The target is the protein adenylyltransferase MntA from Thermococcus cleftensis: MAMLTLEEIESILTAHKKELRERFGVREIGVFGSYVRGEAKEDSDVDILVDFEEIPSLLKFIELEEYLEALLGLRVDLVMKSSLKSGIAKTVLREVVYV

The starting binder is a nanobody: EVKLVESGGGLVQPGGSLRLSCAASGFTFSEYVVGWYRQTPGKQRDLVADIFPDGYIFYGDSVKGRFTISRDNTKNTVYLQMNSLKPEDTAVYYCAAGLLGPRNKYYWGQGTQVTVSS

The site spans the target's Ile55–Ser57 loop, the Leu58–Glu65 helix, the strand around Val79, and Lys85. The binder's CDR2 and framework meet the loop and the start of the helix, while CDR3 lies against helix and strand.

Numbering runs sequentially along each chain, not by an antibody scheme. All structures and outcomes here are computed, and none is measured in a lab. Each variant edits the template, meaning the best binder so far.

## Variant 1

What follows from changing phenylalanine 58 to asparagine and arginine 103 to histidine?

Result: The pair is predicted to strengthen binding greatly and enters the template. Asn58 keeps contact with target Ser57 and adds a hydrogen bond to the target's Pro56 backbone. His103 bonds through its own backbone to target Asp77, which arginine only grazed. Either bond may help, although binder Tyr37 loses its bonds to the helix.

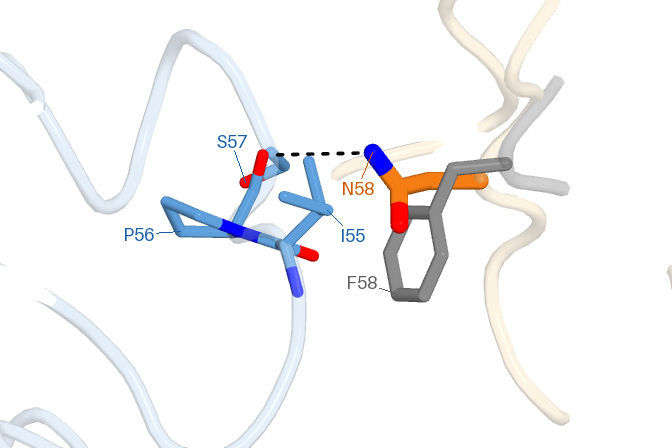
Phenylalanine 58 (gray) to asparagine (orange), with target Ile55, Pro56 and Ser57 in blue. Dashes in these pictures mark polar contacts in a single prediction; the discussion ignores those that don't recur across predictions.

## Variant 2

How do phenylalanine 52 to methionine and alanine 97 to valine fare?

Result: They are expected to reduce affinity. Position 52 keeps target Ile55 but trades Met80 for Ser57, while position 97 still only brushes target Leu58. Losing the ring may be the cost.

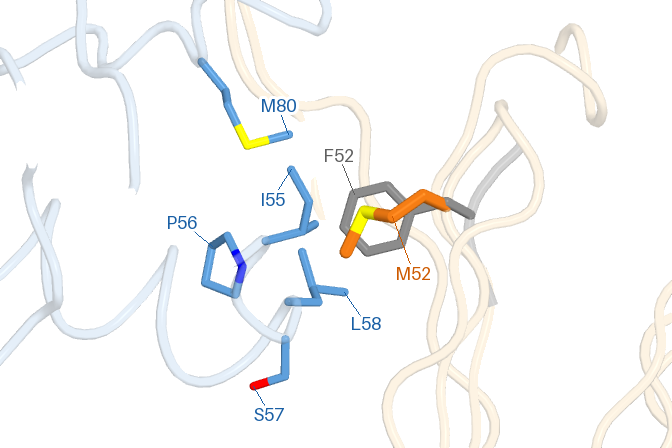
Phenylalanine 52 to methionine, near target Ile55, Ser57 and Met80.

## Variant 3

What does glycine 101 to isoleucine do?

Result: It is predicted to weaken binding sharply. Like glycine, isoleucine hardly meets the target, and binder Phe52 and Pro102 lose target Met80 and Ile88, respectively. The added bulk may displace CDR3.

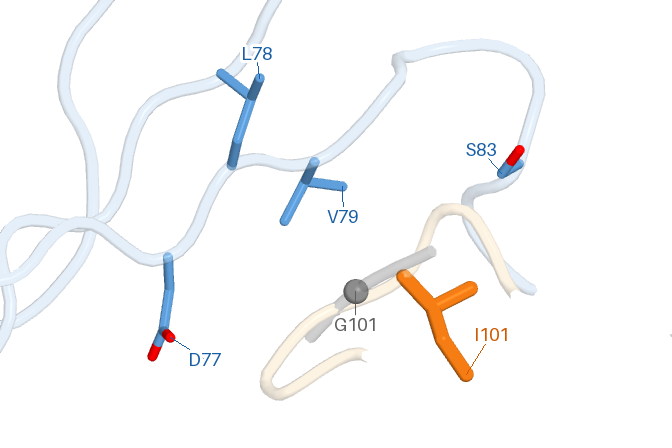
Glycine 101 to isoleucine, beside target Leu78, Val79 and Ser83.

## Variant 4

What about valine 33 to lysine?

Result: This is expected to reduce affinity greatly. Valine lightly touches target Leu58, and a charge may be unwelcome there, but the variant cannot be placed reliably enough to read its contacts.

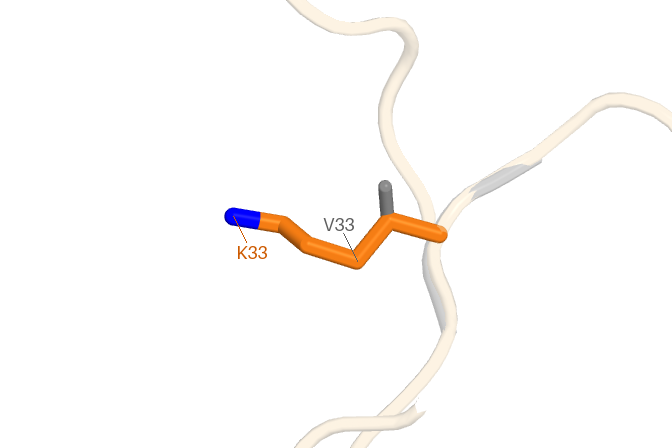
Valine 33 to lysine, with the old binder laid onto the new pose.

## Variant 5

What comes of leucine 100 to histidine with asparagine 104 to histidine?

Result: Binding is predicted to weaken greatly. His100 keeps target Phe61 and adds Met80, while His104 retains hydrogen bonds to target Glu65 and Leu78. The cost may lie elsewhere: binder Phe52, Asn58 and Pro102 all lose contacts.

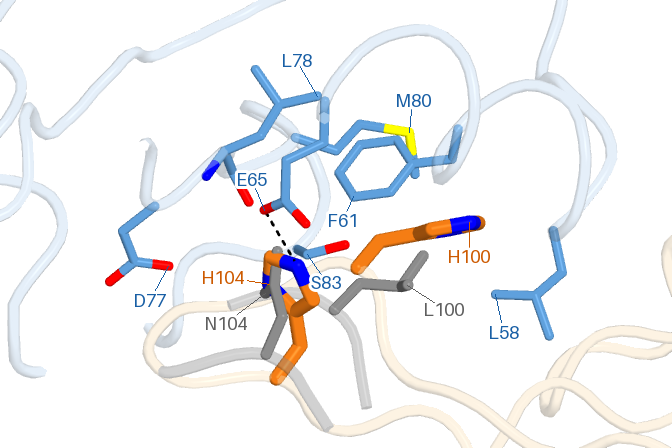
Leucine 100 and asparagine 104 to histidine, with target Phe61, Glu65 and Met80.

## Variant 6

How do glutamate 31 to leucine and leucine 99 to lysine affect binding?

Result: They are predicted to weaken it. Glu31 lay near target Lys85, and neither new residue holds a steady contact. Both edits make the binder more positive, which may suit that lysine poorly.

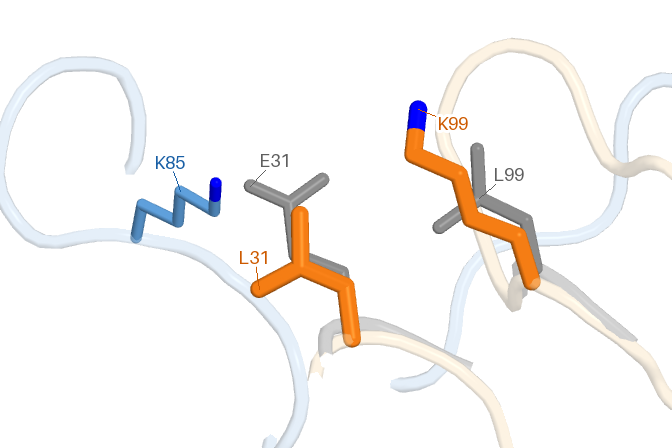
Glutamate 31 to leucine and leucine 99 to lysine, with target Lys85.

## Variant 7

What happens with proline 102 to histidine and asparagine 104 to isoleucine?

Result: Reduced affinity is expected. Position 102 leaves target Val79 and Ile88 for Asp77. Ile104 rests against the helix but cannot make asparagine's hydrogen bonds to target Glu65 and the Leu78 backbone. Either loss could matter.

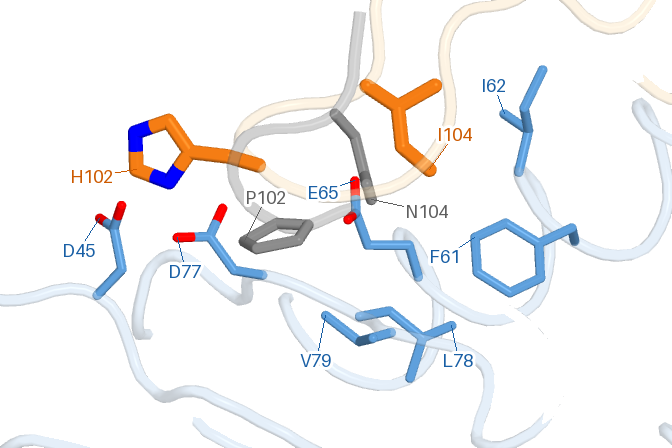
Proline 102 to histidine and asparagine 104 to isoleucine, with target Glu65, Asp77 and Val79.

## Variant 8

What is the effect of phenylalanine 52 to tyrosine?

Result: The edit is expected to enhance affinity slightly and joins the template. The ring still touches target Ile55 and Met80, and a new hydrogen bond to the target's Pro56 backbone plausibly supplies the gain.

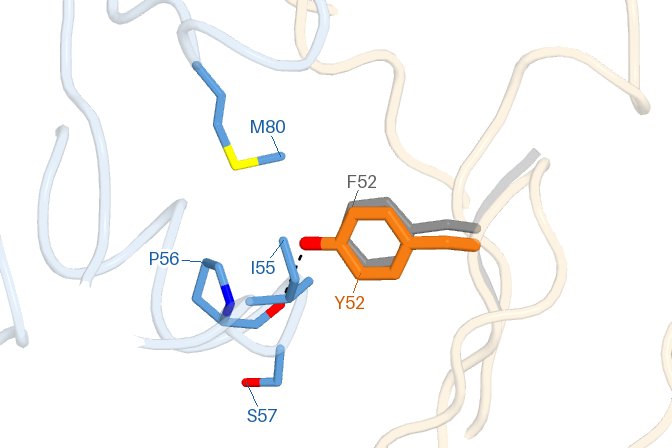
Phenylalanine 52 to tyrosine, beside target Ile55, Pro56 and Met80.

## Variant 9

How does leucine 100 to isoleucine fare alongside histidine 103 to glycine?

Result: Weaker binding is predicted. Ile100 adds target Leu58, Met80 and Ser83 to the existing Phe61 contact, and Gly103 keeps the backbone bond to target Asp77. These contacts do not explain the decline.

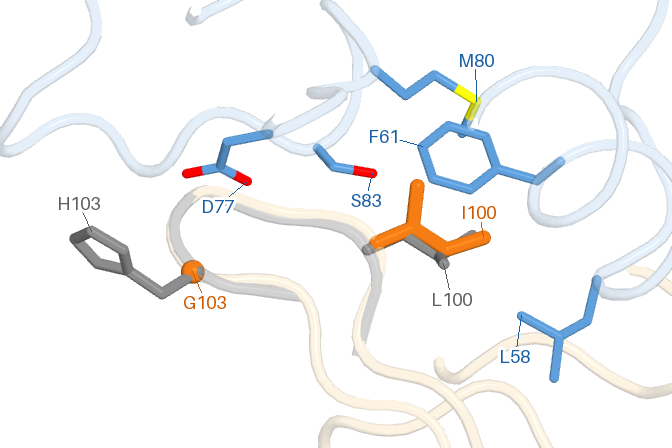
Leucine 100 to isoleucine and histidine 103 to glycine, with target Phe61, Asp77 and Met80.

## Variant 10

What does tyrosine 52 to valine do?

Result: It is expected to reduce affinity. Valine scarcely reaches target Ile55 and loses both Met80 and the Pro56 hydrogen bond, suggesting it is too short to bridge loop and strand.

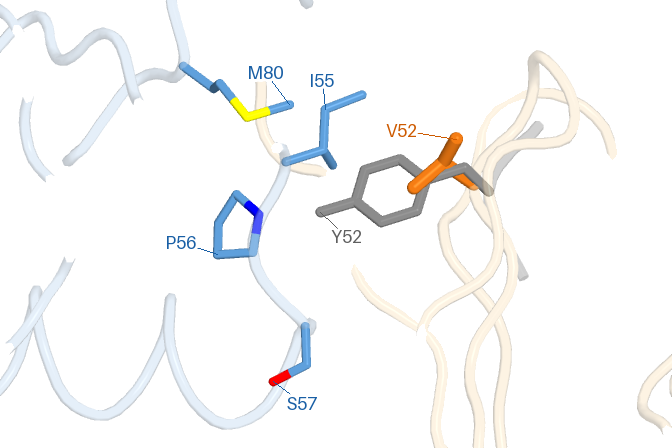
Tyrosine 52 to valine, near target Ile55, Pro56 and Met80.

## Variant 11

What follows from glycine 98 to methionine and tyrosine 106 to glutamate?

Result: Together they are predicted to weaken binding. Met98 reaches target Leu58, Phe61 and Ile62, where glycine only skimmed Leu58. Glu106 keeps target Ile62 but loses Leu58 and Glu65, whose negative charge may repel it.

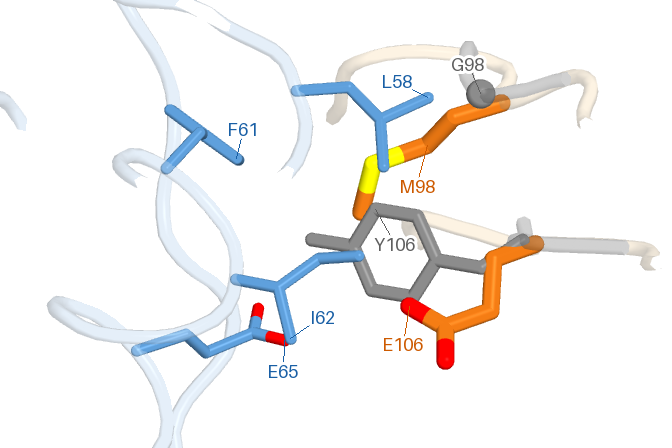
Glycine 98 to methionine and tyrosine 106 to glutamate, with target Leu58, Ile62 and Glu65.

## Variant 12

What about leucine 100 to tyrosine with glycine 101 to alanine?

Result: Predicted affinity is about the same, so the template stays. Tyr100 keeps target Phe61 and adds backbone partners in Leu58 and Met80, while Ala101 remains peripheral. Losses elsewhere, including binder Asn104's bond to target Glu65, may offset this.

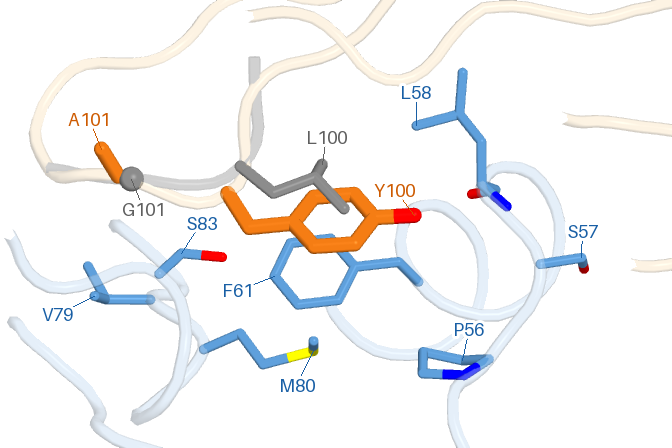
Leucine 100 to tyrosine and glycine 101 to alanine, with target Leu58, Phe61 and Met80.

## Variant 13

What does glycine 98 to methionine do alone?

Result: Binding is predicted to change little, and the edit is not kept. Met98 again covers the target helix, but binder Tyr106 loses some packing there. This points to Glu106 as the likely liability in variant 11.

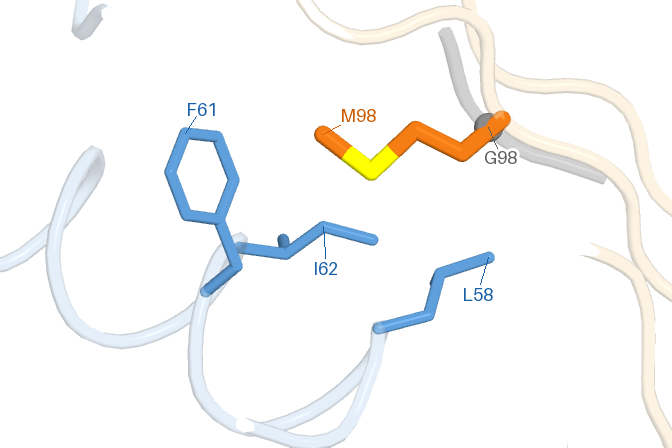
Glycine 98 to methionine, against target Leu58, Phe61 and Ile62.

## Variant 14

How do tyrosine 56 to histidine and proline 102 to phenylalanine fare?

Result: They are expected to enhance affinity, and both join the template. His56 keeps tyrosine's contact with target Ile55. Phe102 extends beyond proline's partners, target Val79 and Ile88, to Phe32, Leu84 and Val92. Filling this hydrophobic pocket is a plausible cause, though neither edit is tested alone.

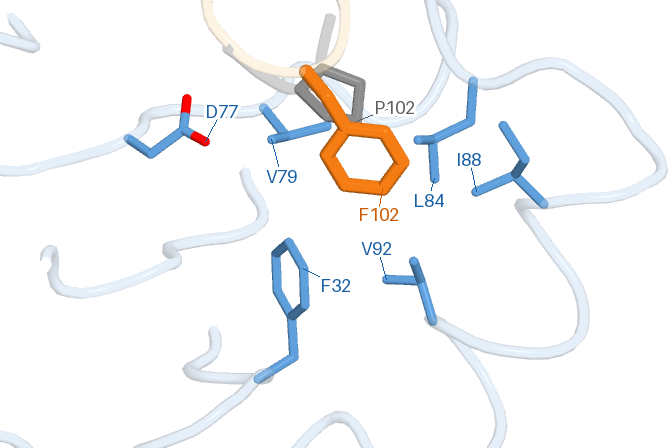
Proline 102 to phenylalanine, among target Phe32, Val79, Leu84, Ile88 and Val92.

## Variant 15

What comes of tyrosine 106 to arginine?

Result: Binding is predicted to weaken. Arginine keeps target Ile62 and forms a salt bridge with Glu65, but gives up Leu58. Charge pairing apparently cannot replace a ring that both packs and hydrogen-bonds.

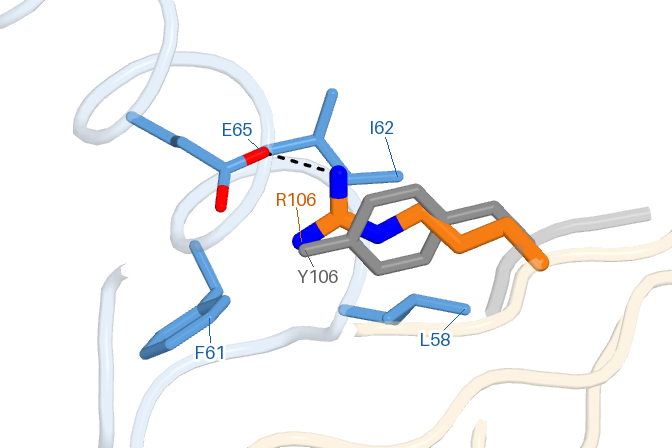
Tyrosine 106 to arginine, beside target Leu58, Ile62 and Glu65.

## Variant 16

What happens on returning tyrosine 52 to phenylalanine?

Result: Expected affinity hardly moves, and the template keeps tyrosine. Phe52 holds target Ile55 but loses Met80 and the Pro56 bond, so the hydroxyl seems a small contributor at most.

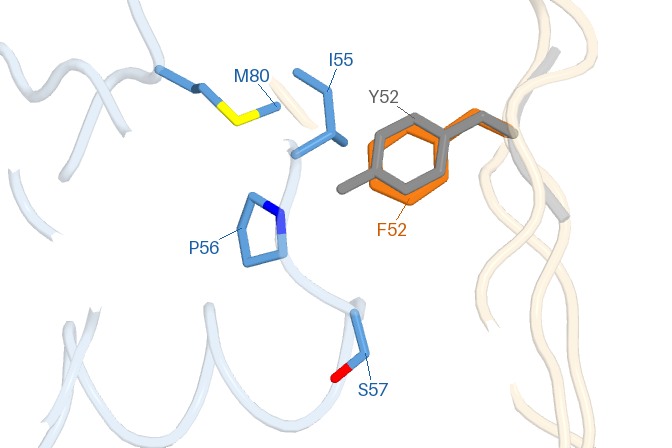
Tyrosine 52 to phenylalanine, with target Ile55, Pro56 and Met80.

## Variant 17

How does leucine 100 to isoleucine combine with glycine 101 to methionine?

Result: The combination is expected to reduce affinity. Ile100 keeps target Phe61 but loses Leu58, while Met101 gains target Ser83 and Leu84. Both Ile100 and bulk at 101 appeared in earlier setbacks, so either could be responsible.

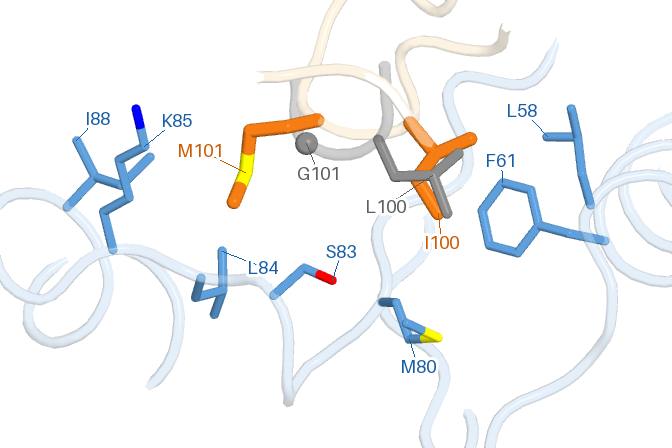
Leucine 100 to isoleucine and glycine 101 to methionine, with target Phe61, Ser83 and Leu84.

## Variant 18

What do histidine 56 to phenylalanine and histidine 103 to tyrosine do?

Result: Predicted binding stays level, leaving the template unchanged. Phe56 still touches target Ile55. Tyr103 keeps the backbone bond to target Asp77 but lacks the side-chain bond histidine makes in this template, which may therefore be dispensable.

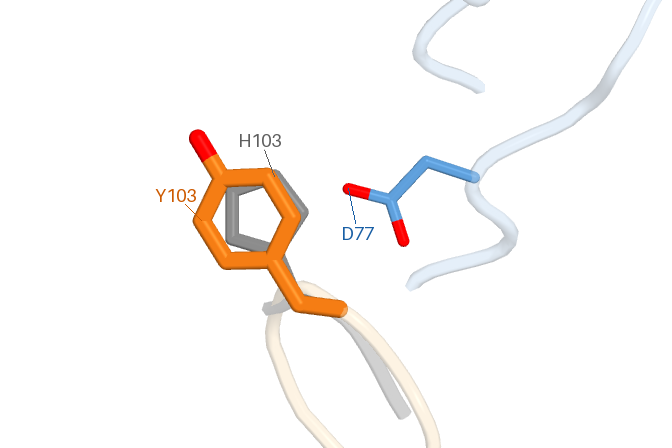
Histidine 103 to tyrosine, beside target Asp77.

## Variant 19

What follows from tyrosine 52 to methionine and leucine 100 to phenylalanine?

Result: They are predicted to weaken binding greatly. Phe100 adds target Pro56, Met80 and Ser83, but position 52 loses target Met80, and neither it nor binder Asn58 now bonds to the Pro56 backbone. A looser hold on that loop may outweigh the gains.

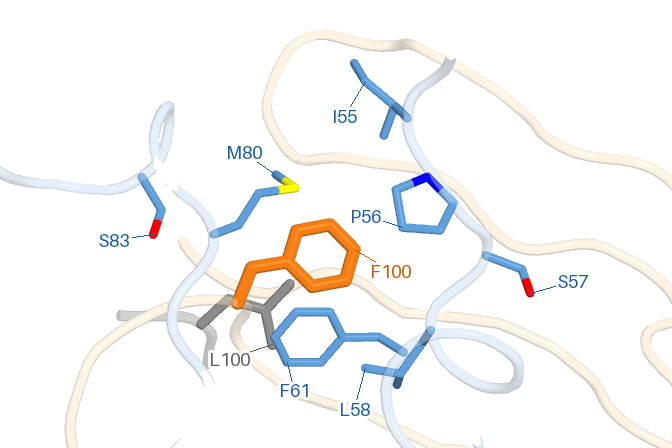
Leucine 100 to phenylalanine, among target Pro56, Leu58, Phe61 and Met80.

## The best design

Variant 14 is the best overall and is predicted to bind far more strongly than the start. It carries Tyr52, His56, Asn58, Phe102 and His103.

Its sequence is: EVKLVESGGGLVQPGGSLRLSCAASGFTFSEYVVGWYRQTPGKQRDLVADIYPDGHINYGDSVKGRFTISRDNTKNTVYLQMNSLKPEDTAVYYCAAGLLGFHNKYYWGQGTQVTVSS

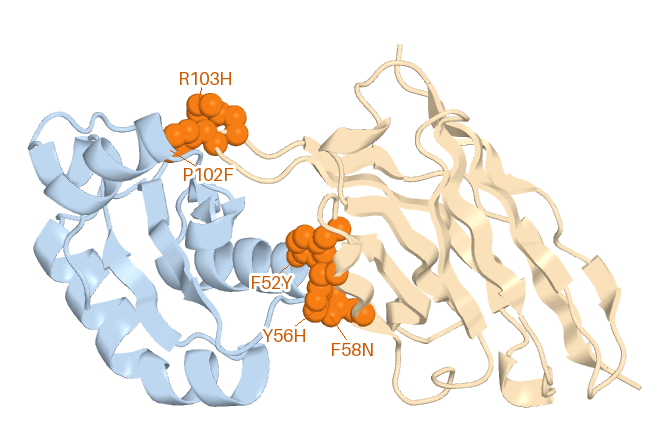
The final complex, with the target pale blue, the binder pale orange and the changed side chains as orange spheres.

## What this target wants

In the binder's CDR2, the predictions favor an aromatic ring at 52 against target Ile55 and Met80, with Asn58 bonding to the target's Pro56 backbone. Binder Tyr37, Leu47 and Asp50 meet target Ser57 through Leu59, but their preferences are untested.

In CDR3, they favor Leu100 against target Phe61, Phe102 in the hydrophobic pocket, Asn104 bonding to the target's Leu78 backbone, and Tyr106 along the helix, bonding to target Glu65. Binder positions 56 and 103 appear to accept other rings. Several of these preferences rest on paired edits.

The predictions disfavor lysine at binder position 33, bulky residues at 101, and losing the ring at 52 or 106. Extra contacts at 98 or 100 bring no predicted gain in these variants, so judge each new contact alongside what the rest of the interface gives up.